Target, Protein yippee-like from Eumetazoa (possibly a single domain of it): MGVVFLEHPNGPRYYCCKTCHSTPLTNRSEIMSTRFQGATGRAYLFRSCINVRLLKAETRMMITGRHKVRDVVCKLCSVKLGWWYEFATEEDQRYKEGHFILERDLIEEQTGLVESSDTSVDQNDQYM

Starting binder, a 113-residue nanobody: QVQLQESGGGLVQPGGSLRLSCAASGTDLNINNAGWYRQAPGKERELVASILSNGLITYAESVEGRFTISRDNVKNTLYLQMNSLKPEDTAMYYCRDFFGRSWGQGTQVTVSS

Computed backbone of the complex, before any changes:
Amino acid sequence: MGVVFLEHPNGPRYYCCKTCHSTPLTNRSEIMSTRFQGATGRAYLFRSCINVRLLKAETRMMITGRHKVRDVVCKLCSVKLGWWYEFATEEDQRYKEGHFILERDLIEEQTGLVESSDTSVDQNDQYM
Amino acid sequence: QVQLQESGGGLVQPGGSLRLSCAASGTDLNINNAGWYRQAPGKERELVASILSNGLITYAESVEGRFTISRDNVKNTLYLQMNSLKPEDTAMYYCRDFFGRSWGQGTQVTVSS
């Protein structure tokens, strides 16, 4: 068997796979919307992700119309985390194409190392 | 403003090859998720191949093993190498930056049997 190589996020706040606790998935700065729903509740739409695999494409009928999606799984532990939008039938839904849904209950926010060169005046970034 | 210009289509015999190009301006295909769609008359547009910012590549099942997506970071250009072409590949092919909401005019690929 081969080894699994993981990329590391460069941002101060990021999300990891909640099941394995250590696989980083995306920076908080990649959020496009927090107003989506998945099977486990609230879901976030992210611009891009790392350390995931995409499964085969499937057609899903959603309240907003027919979509073609690929399930997104953790690269390390293979748990399902959400989906990736390949195609949306309705024109007003096409902004989702190429982007990732991760379900909030399946991911866990972490804080990266904050370098001593200063930090921010933004209180949301001040954890140490 | 994002501009995408596809080229490289044409008429080819079954079993032949073509290489499609997509030159981009107003967007950076190297850091965005990008891909190729195709649409045949009377059919729904379908994603043929994508290349994501994290390096993942996807292919439609019908083209896997025959088509190769790639990009040139210096030229800001997306490519689709199409080998072993079949009549079923006949369609208009469109380049897409997934952050943008427009497509170019496309490039026609016709595989005559």
């Amino acid at each position: 068997m081969g080894v699994v190589f993981l990329e590391h996020p460069n941002g101060p706040r990021y999300y990891c796979c909640k099941t394995c606790h250590s696989t980083p998935l995306t920076n908080r700065s990649e959020i496009m919307s927090t107003r989506f729903q998945g099977a486990t509740g609230r879901a976030y739409l992210f611009r891009s992700c790392i350390n995931v695999r995409l499964l085969k494409a499937e057609t899903r009928m959603m309240i907003t119309g027919r979509h073609k999606v690929r399930d997104v799984v953790c690269k390390l532990c293979s748990v399902k985390l959400g989906w990736w939008y390949e195609f949306a039938t309705e024109e007003d839904q096409r902004y989702k194409e190429g982007h990732f849904i991760l379900e909030r209950d399946l991911i866990e926010e972490q804080t990266g190392l904050v370098e001593s060169s200063d930090t921010s005046v933004d209180q949301n970034d001040q954890y140490m | 403003q994002v501009q995408l210009q596809e080229s490289g289509g044409g008429l080819v015999q079954p079993g032949g090859s073509l290489r499609l190009s997509c030159a981009a301006s107003g967007t950076d295909l190297n850091i965005n998720n990008a891909g190729w769609y195709r649409q045949a008359p009377g059919k729904e547009r379908e994603l043929v191949a994508s290349i994501l910012s994290n390096g993942l590549i996807t292919y439609a099942e019908s083209v896997e093993g025959r088509f190769t997506i790639s990009r040139d970071n210096v030229k800001n250009t997306l490519y689709l190498q199409m080998n072993s072409l079949k009549p079923e590949d006949t369609a208009m092919y469109y380049c897409r930056d997934f952050f943008g909401r427009s497509w170019g005019q496309g490039t026609q690929v016709t595989v005559s049997s």

The site centres on target strands carrying Leu54, Arg66, Arg70, Trp84, Glu86, Phe87 and Gly98 to Phe100. It also takes in the loop from Arg47 to Ile50, the loop residue Glu97 and a helical stretch holding Arg94 and Tyr95. The nanobody meets it with all three CDRs and part of its framework. Numbering is sequential along each chain and follows no antibody scheme.

All structures and binding effects described here come from computational prediction, and none from laboratory tests. Each step mutates the baseline, meaning the best design so far, and is compared with it.

## Step 1: T58D

The binder's Thr58, in CDR2, packs against the target's Arg70. Following T58D, the binder is predicted to bind far less tightly, and the baseline stays. The variant has no reliable modelled placement, so its contacts cannot be read. Aspartate looks like a natural partner for arginine, but it gives up threonine's methyl group and strand-friendly branching, either of which may matter here.

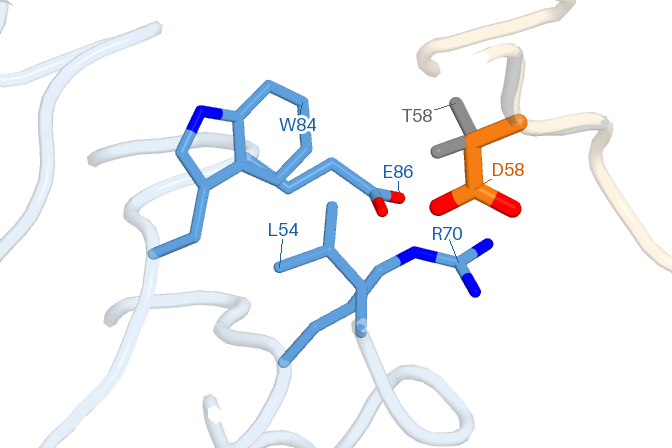
T58D laid onto the earlier design's pose near target Leu54, Arg70, Trp84 and Glu86, with the old side chain gray, the new one orange and target residues blue. In every panel, a dashed line is a polar contact in that particular model; the text counts only contacts that most of the models share.

## Step 2: F99D

In CDR3, Phe99 rests against the target's Arg47 and His99. In simulations of the complex, the F99D variant is predicted to bind more favorably, and it becomes the baseline. Asp99 keeps the contact with Arg47 but leaves His99. In the binder's CDR2, Ser50 now touches target Trp84 and Ser53 hydrogen-bonds to target Ser48, while Leu56 loses target Val52. A small acid probably suits the positively charged Arg47 better than a bulky ring does.

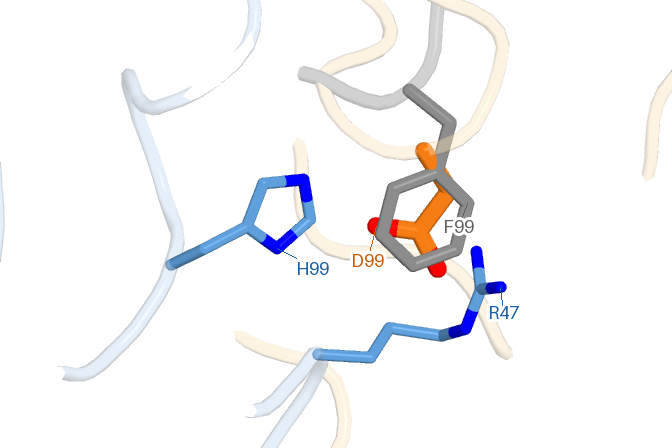
F99D with target Arg47 and His99.

## Step 3: T58D

The same CDR2 mutation is made with Asp99 in place, where Thr58 still lies against the target's Arg70. Predicted affinity drops sharply, and Thr58 is kept. This time the model shows Asp58 forming a salt bridge with Arg70. The pairing may not repay the cost of stripping water from a carboxylate and losing threonine's packing, so an opposite charge alone is no guarantee of a gain.

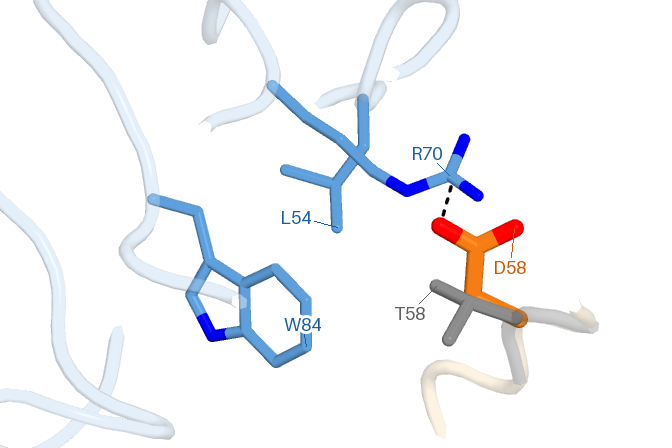
T58D with target Leu54, Arg70 and Trp84.

## Step 4: L52F

Leu52, in CDR2, contacts the target's aromatic Trp84 and Phe100. As far as predicted binding goes, L52F is strongly detrimental, and it is dropped. Phe52 reaches the same two rings, but hydrogen bonds disappear from binder Asn33 to the target's Gly98 backbone and from binder Ser53 to target Ser48. The larger, stiffer side chain probably pushes its neighbours out of position.

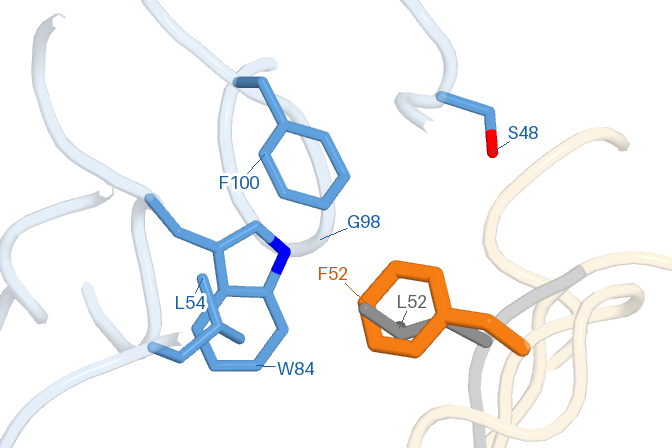
L52F with target Ser48, Leu54, Trp84, Gly98 and Phe100.

## Step 5: R101H

Arg101 of CDR3 leans on the target's Tyr95. The R101H mutant looks like a wash in the prediction, so the baseline is unchanged. His101 leans on the same tyrosine. Both side chains offer a flat face, which may matter more here than a full positive charge.

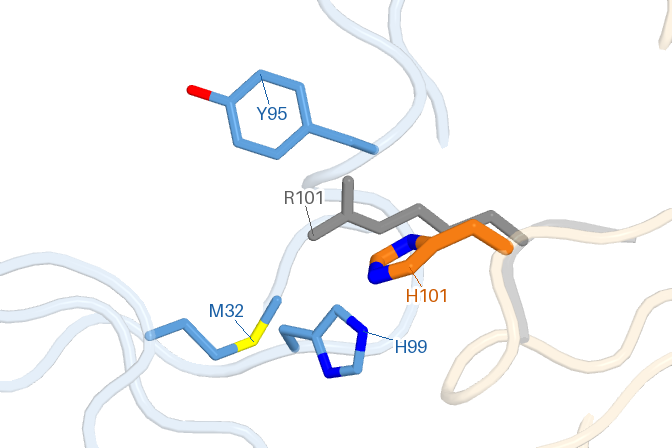
R101H with target Met32, Tyr95 and His99.

## Step 6: N33K/F98I

Asn33, in CDR1, hydrogen-bonds to the target backbone at Arg47 and Gly98, and Phe98 of CDR3 covers the target's Glu97 and Gly98. Under N33K/F98I, computed affinity moves downward, and neither mutation is kept.

Lys33 retains both hydrogen bonds and adds packing on Gly98, but Ile98 only grazes the surface the ring covered. The binder's Tyr37, Glu44 and Ser50 also lose contacts with target Glu86, Phe87 and Trp84, respectively. Losing the ring is a plausible cause, though the lysine could contribute too.

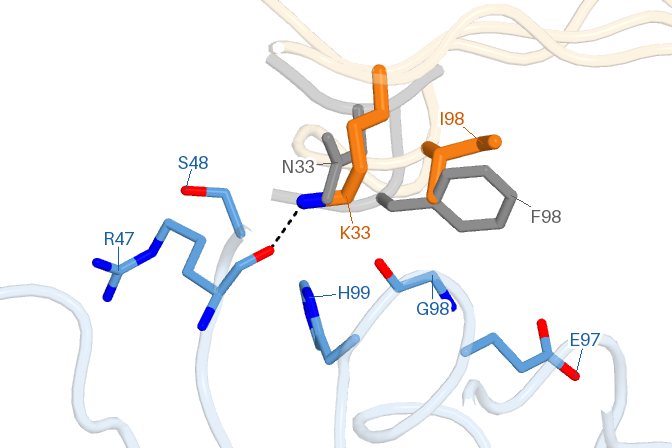
N33K/F98I with target Arg47, Ser48, Glu97, Gly98 and His99.

## Step 7: N54G

In CDR2, Asn54 makes a hydrogen bond to the backbone of the target's Cys49. Following N54G, the binder is expected to bind more tightly, and the mutation is carried forward. Gly54 merely brushes target Glu7, Ser48, Cys49 and Ile50, so contacts do not explain the gain. Asparagine may be slightly crowded here, or glycine may let the loop turn more easily.

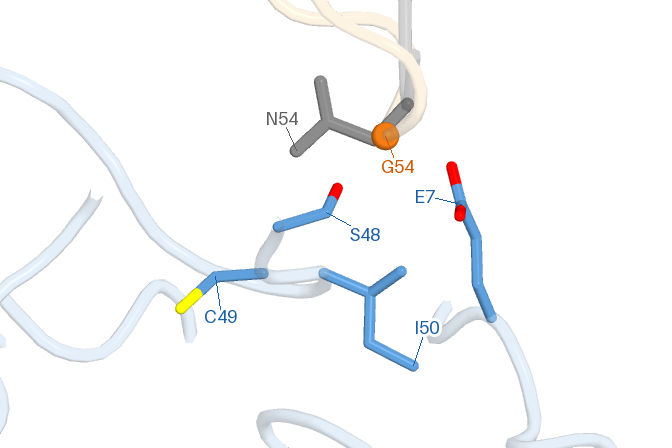
N54G with target Glu7, Ser48, Cys49 and Ile50.

## Step 8: G54S/F98Y

The binder's Gly54 makes only glancing contact around the target's Cys49, while its Phe98 lies over target Glu97 and Gly98. In simulations, the G54S/F98Y variant is predicted to bind more favorably than the baseline, and it takes over that role.

Ser54 restores the hydrogen bond to the Cys49 backbone and packs against target Ile50, and Tyr98 covers the same residues as phenylalanine. Binder Asn33 loses its bond to Gly98, while framework Arg45 is no longer close to the like-charged target Arg94. Serine may supply a polar contact without crowding, but this step alone cannot divide the credit.

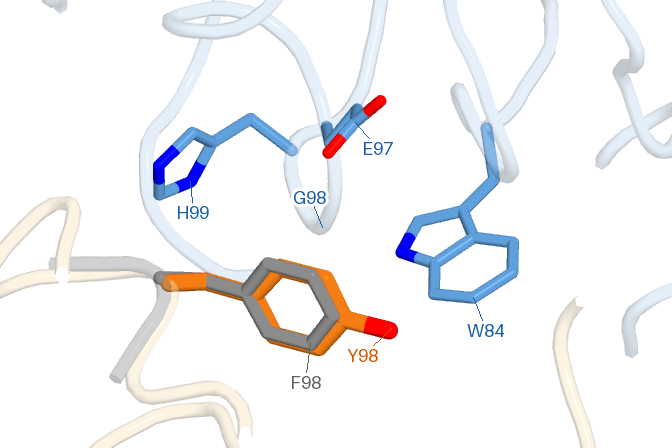
F98Y with target Trp84, Glu97, Gly98 and His99.

## Step 9: S50D/R101K

Ser50 in CDR2 touches the target's Trp84, and Arg101 in CDR3 touches its Tyr95. With S50D/R101K, predicted affinity falls steeply, and the pair is discarded. The model cannot place this variant with confidence. A charge pressed against tryptophan is the likelier problem, since position 101 tolerates histidine, but lysine lacks a flat face and may share the blame.

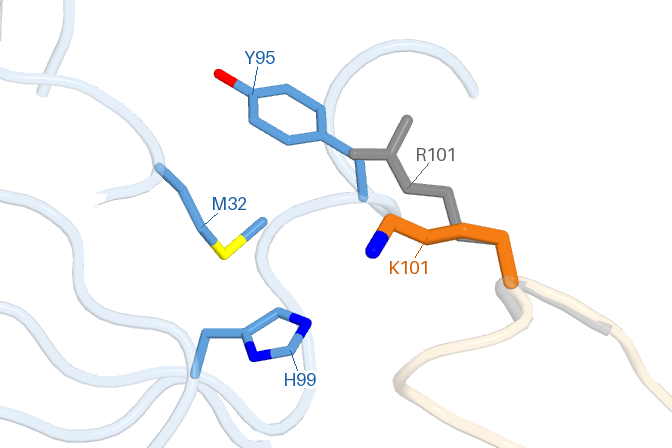
R101K laid onto the earlier design's pose near target Met32, Tyr95 and His99.

## Step 10: I31L/S54N

Ile31 of CDR1 just reaches the target's Arg47, while Ser54 bonds to the target's Cys49 backbone and contacts Ile50. For modelled binding, I31L/S54N is detrimental, so the baseline holds. Leu31 is equally peripheral. Asn54 keeps the hydrogen bond but loses Ile50, and binder Asn33 regains its bond to target Gly98. Together with step 7, this suggests that position 54 prefers something smaller than asparagine, although an effect of Leu31 cannot be excluded.

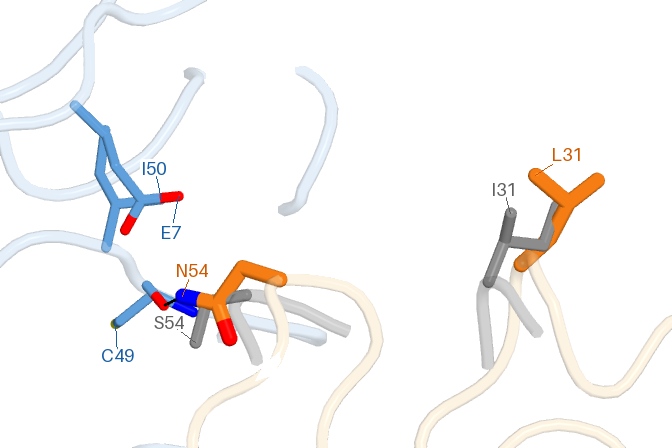
I31L/S54N with target Glu7, Cys49 and Ile50.

## Step 11: Y98F

The binder's Tyr98 lies across the target's Glu97 and Gly98. The Y98F mutant looks like a step backward in the model, and tyrosine stays. Phe98 covers the same pair, and the bond from binder Asn33 to Gly98 returns. This single mutation isolates a benefit from the tyrosine hydroxyl. The contacts do not show why, though a polar tip may suit the partly polar surroundings.

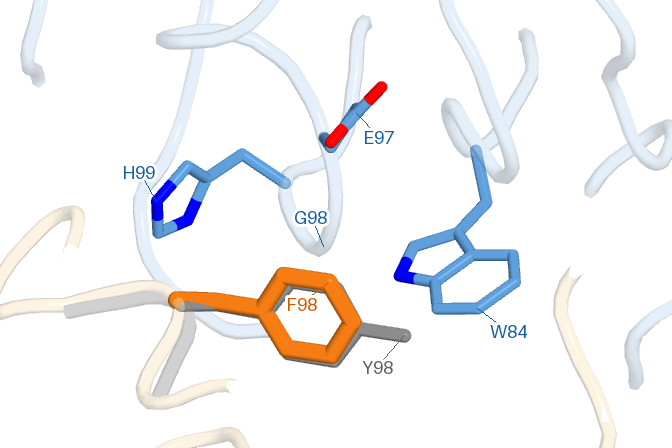
Y98F with target Trp84, Glu97, Gly98 and His99.

## Step 12: L56M

Leu56, in CDR2, packs against the target's Leu54. Under L56M, computed affinity barely moves, and the baseline keeps leucine. Met56 reaches target Val52 as well as Leu54, but binder Ser54 loses its hydrogen bond to target Cys49. The gain and loss may cancel, and this nonpolar patch seems to accept either side chain.

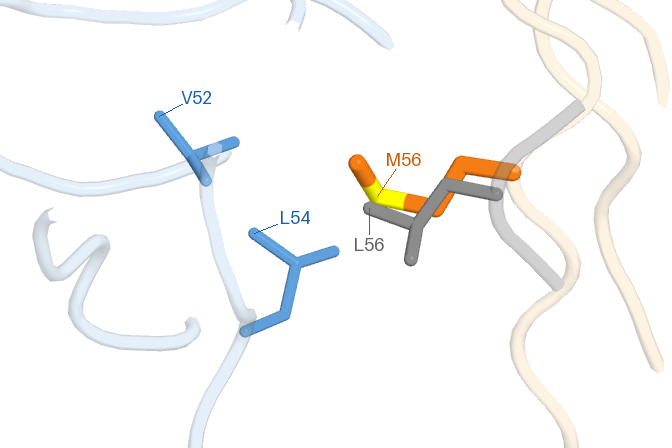
L56M with target Val52 and Leu54.

## Step 13: S53K/Y59S

In CDR2, Ser53 hydrogen-bonds to the target's Ser48, and Tyr59 uses its backbone to bond to the target's Arg70. Following S53K/Y59S, the binder is predicted to bind less tightly, and both mutations are dropped.

Lys53 trades the hydrogen bond for packing on Ser48 and a salt bridge with target Glu30, while Ser59 preserves the backbone bond. A flexible lysine's salt bridge may be worth less than the short serine bond, or the tyrosine ring may support the nanobody's own fold.

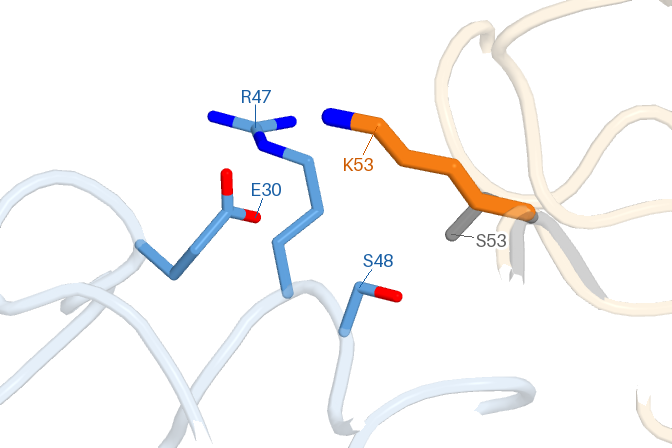
S53K with target Glu30, Arg47 and Ser48.

## Step 14: S50I/Y98F

The binder's Ser50 sits against target Trp84, and its Tyr98 against target Glu97 and Gly98. In simulations, the S50I/Y98F variant is predicted to bind far less favorably, and it is set aside.

Ile50 and Phe98 both contact Trp84, and Phe98 keeps Glu97 and Gly98. However, the binder's Leu52 loses Trp84, its Thr58 loses target Arg70 and its Glu44 loses target Phe87. The drop exceeds that of Y98F alone, suggesting that isoleucine is too bulky and wedges the surfaces apart.

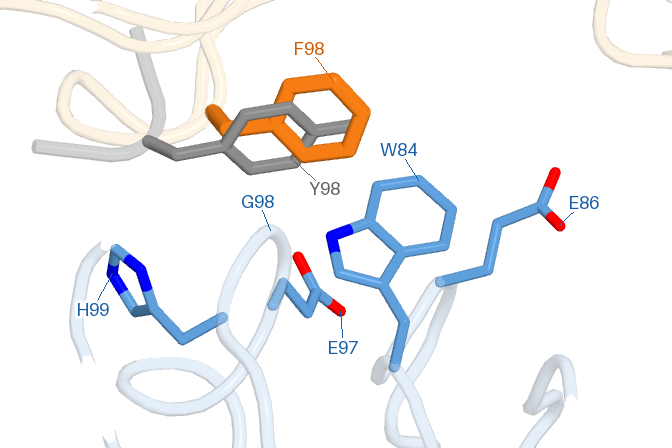
Y98F with target Trp84, Glu86, Glu97, Gly98 and His99.

## Step 15: Y98N/D99S

In CDR3, Tyr98 covers the target's Glu97 and Gly98, and Asp99 now both packs and forms a salt bridge with the target's Arg47. With Y98N/D99S, expected affinity plunges, so the baseline remains. No dependable arrangement of the complex emerges. The ring and the charge pair go at once, and either loss could be responsible.

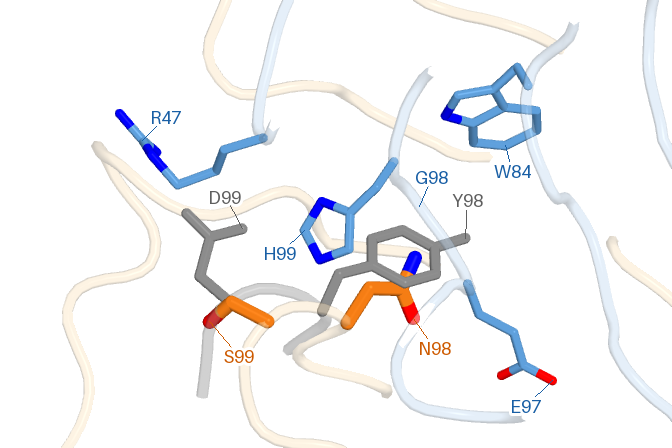
Y98N/D99S with target Arg47, Trp84, Glu97, Gly98 and His99.

## Step 16: L52K/Y98N

The binder's Leu52 nestles against target Trp84 and Phe100, and its Tyr98 rests on target Glu97 and Gly98. For predicted binding, L52K/Y98N is severely detrimental, and it is not kept. Again the model finds no convincing way to seat the binder. Placing a charge among aromatic rings and removing the tyrosine are both plausible causes, and this pair cannot separate them.

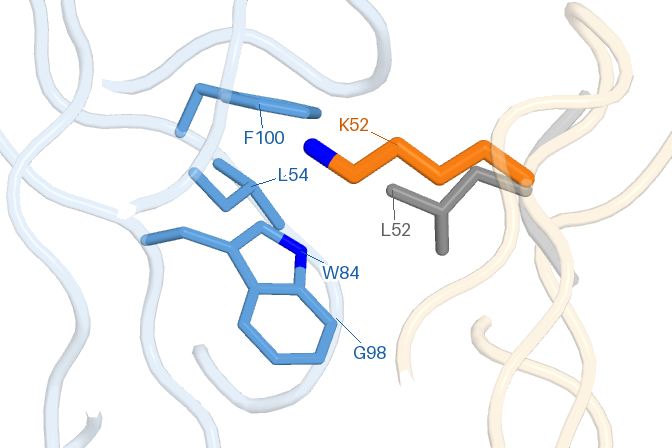
L52K laid onto the earlier design's pose near target Leu54, Trp84, Gly98 and Phe100.

## The resulting design

The best design comes from step 8 and carries N54S/F98Y/F99D relative to the start. It is predicted to bind far better than the starting nanobody, with a confidently modelled interface.

Final sequence: QVQLQESGGGLVQPGGSLRLSCAASGTDLNINNAGWYRQAPGKERELVASILSSGLITYAESVEGRFTISRDNVKNTLYLQMNSLKPEDTAMYYCRDYDGRSWGQGTQVTVSS

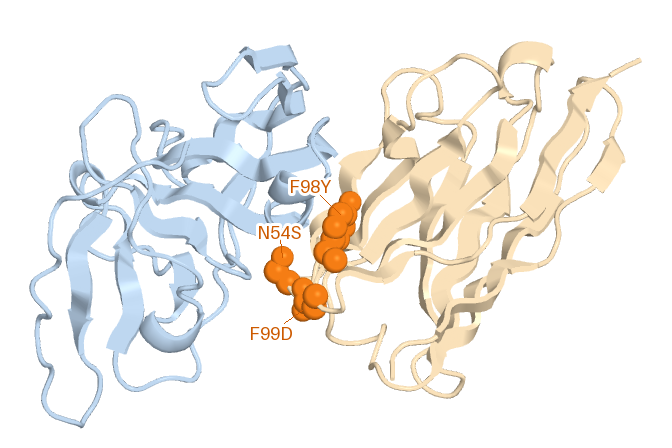
The whole final complex, with the target pale blue, the binder pale orange and side chains that differ from the start as orange spheres.

## What the target wants

The predictions favor a close fit around the target's Trp84 and Phe100, with leucine at binder position 52 and a small, uncharged serine at 50. Along the rest of CDR2, they favor serine at 53 for target Ser48, a small residue at 54 beside Cys49, leucine or methionine at 56, and threonine at 58 against Arg70.

In CDR3, they favor tyrosine at 98 over the target's Glu97 and Gly98, aspartate at 99 beside Arg47, and arginine or histidine at 101 against Tyr95. The binder's Tyr37, Glu44, Leu47 and Arg96 are never mutated but also carry the modelled interface, with Glu44 pairing with target Arg66 and Arg96 with target Glu97.

The predictions argue against aspartate at 58 and phenylalanine at 52. Less certainly, because the evidence comes from paired mutations, they also argue against bulk or charge at 50, charge at 52 and losing the ring at 98. A new salt bridge or an extra hydrogen bond does not by itself mark a better design here, and the fit of the neighbouring residues appears to count for more.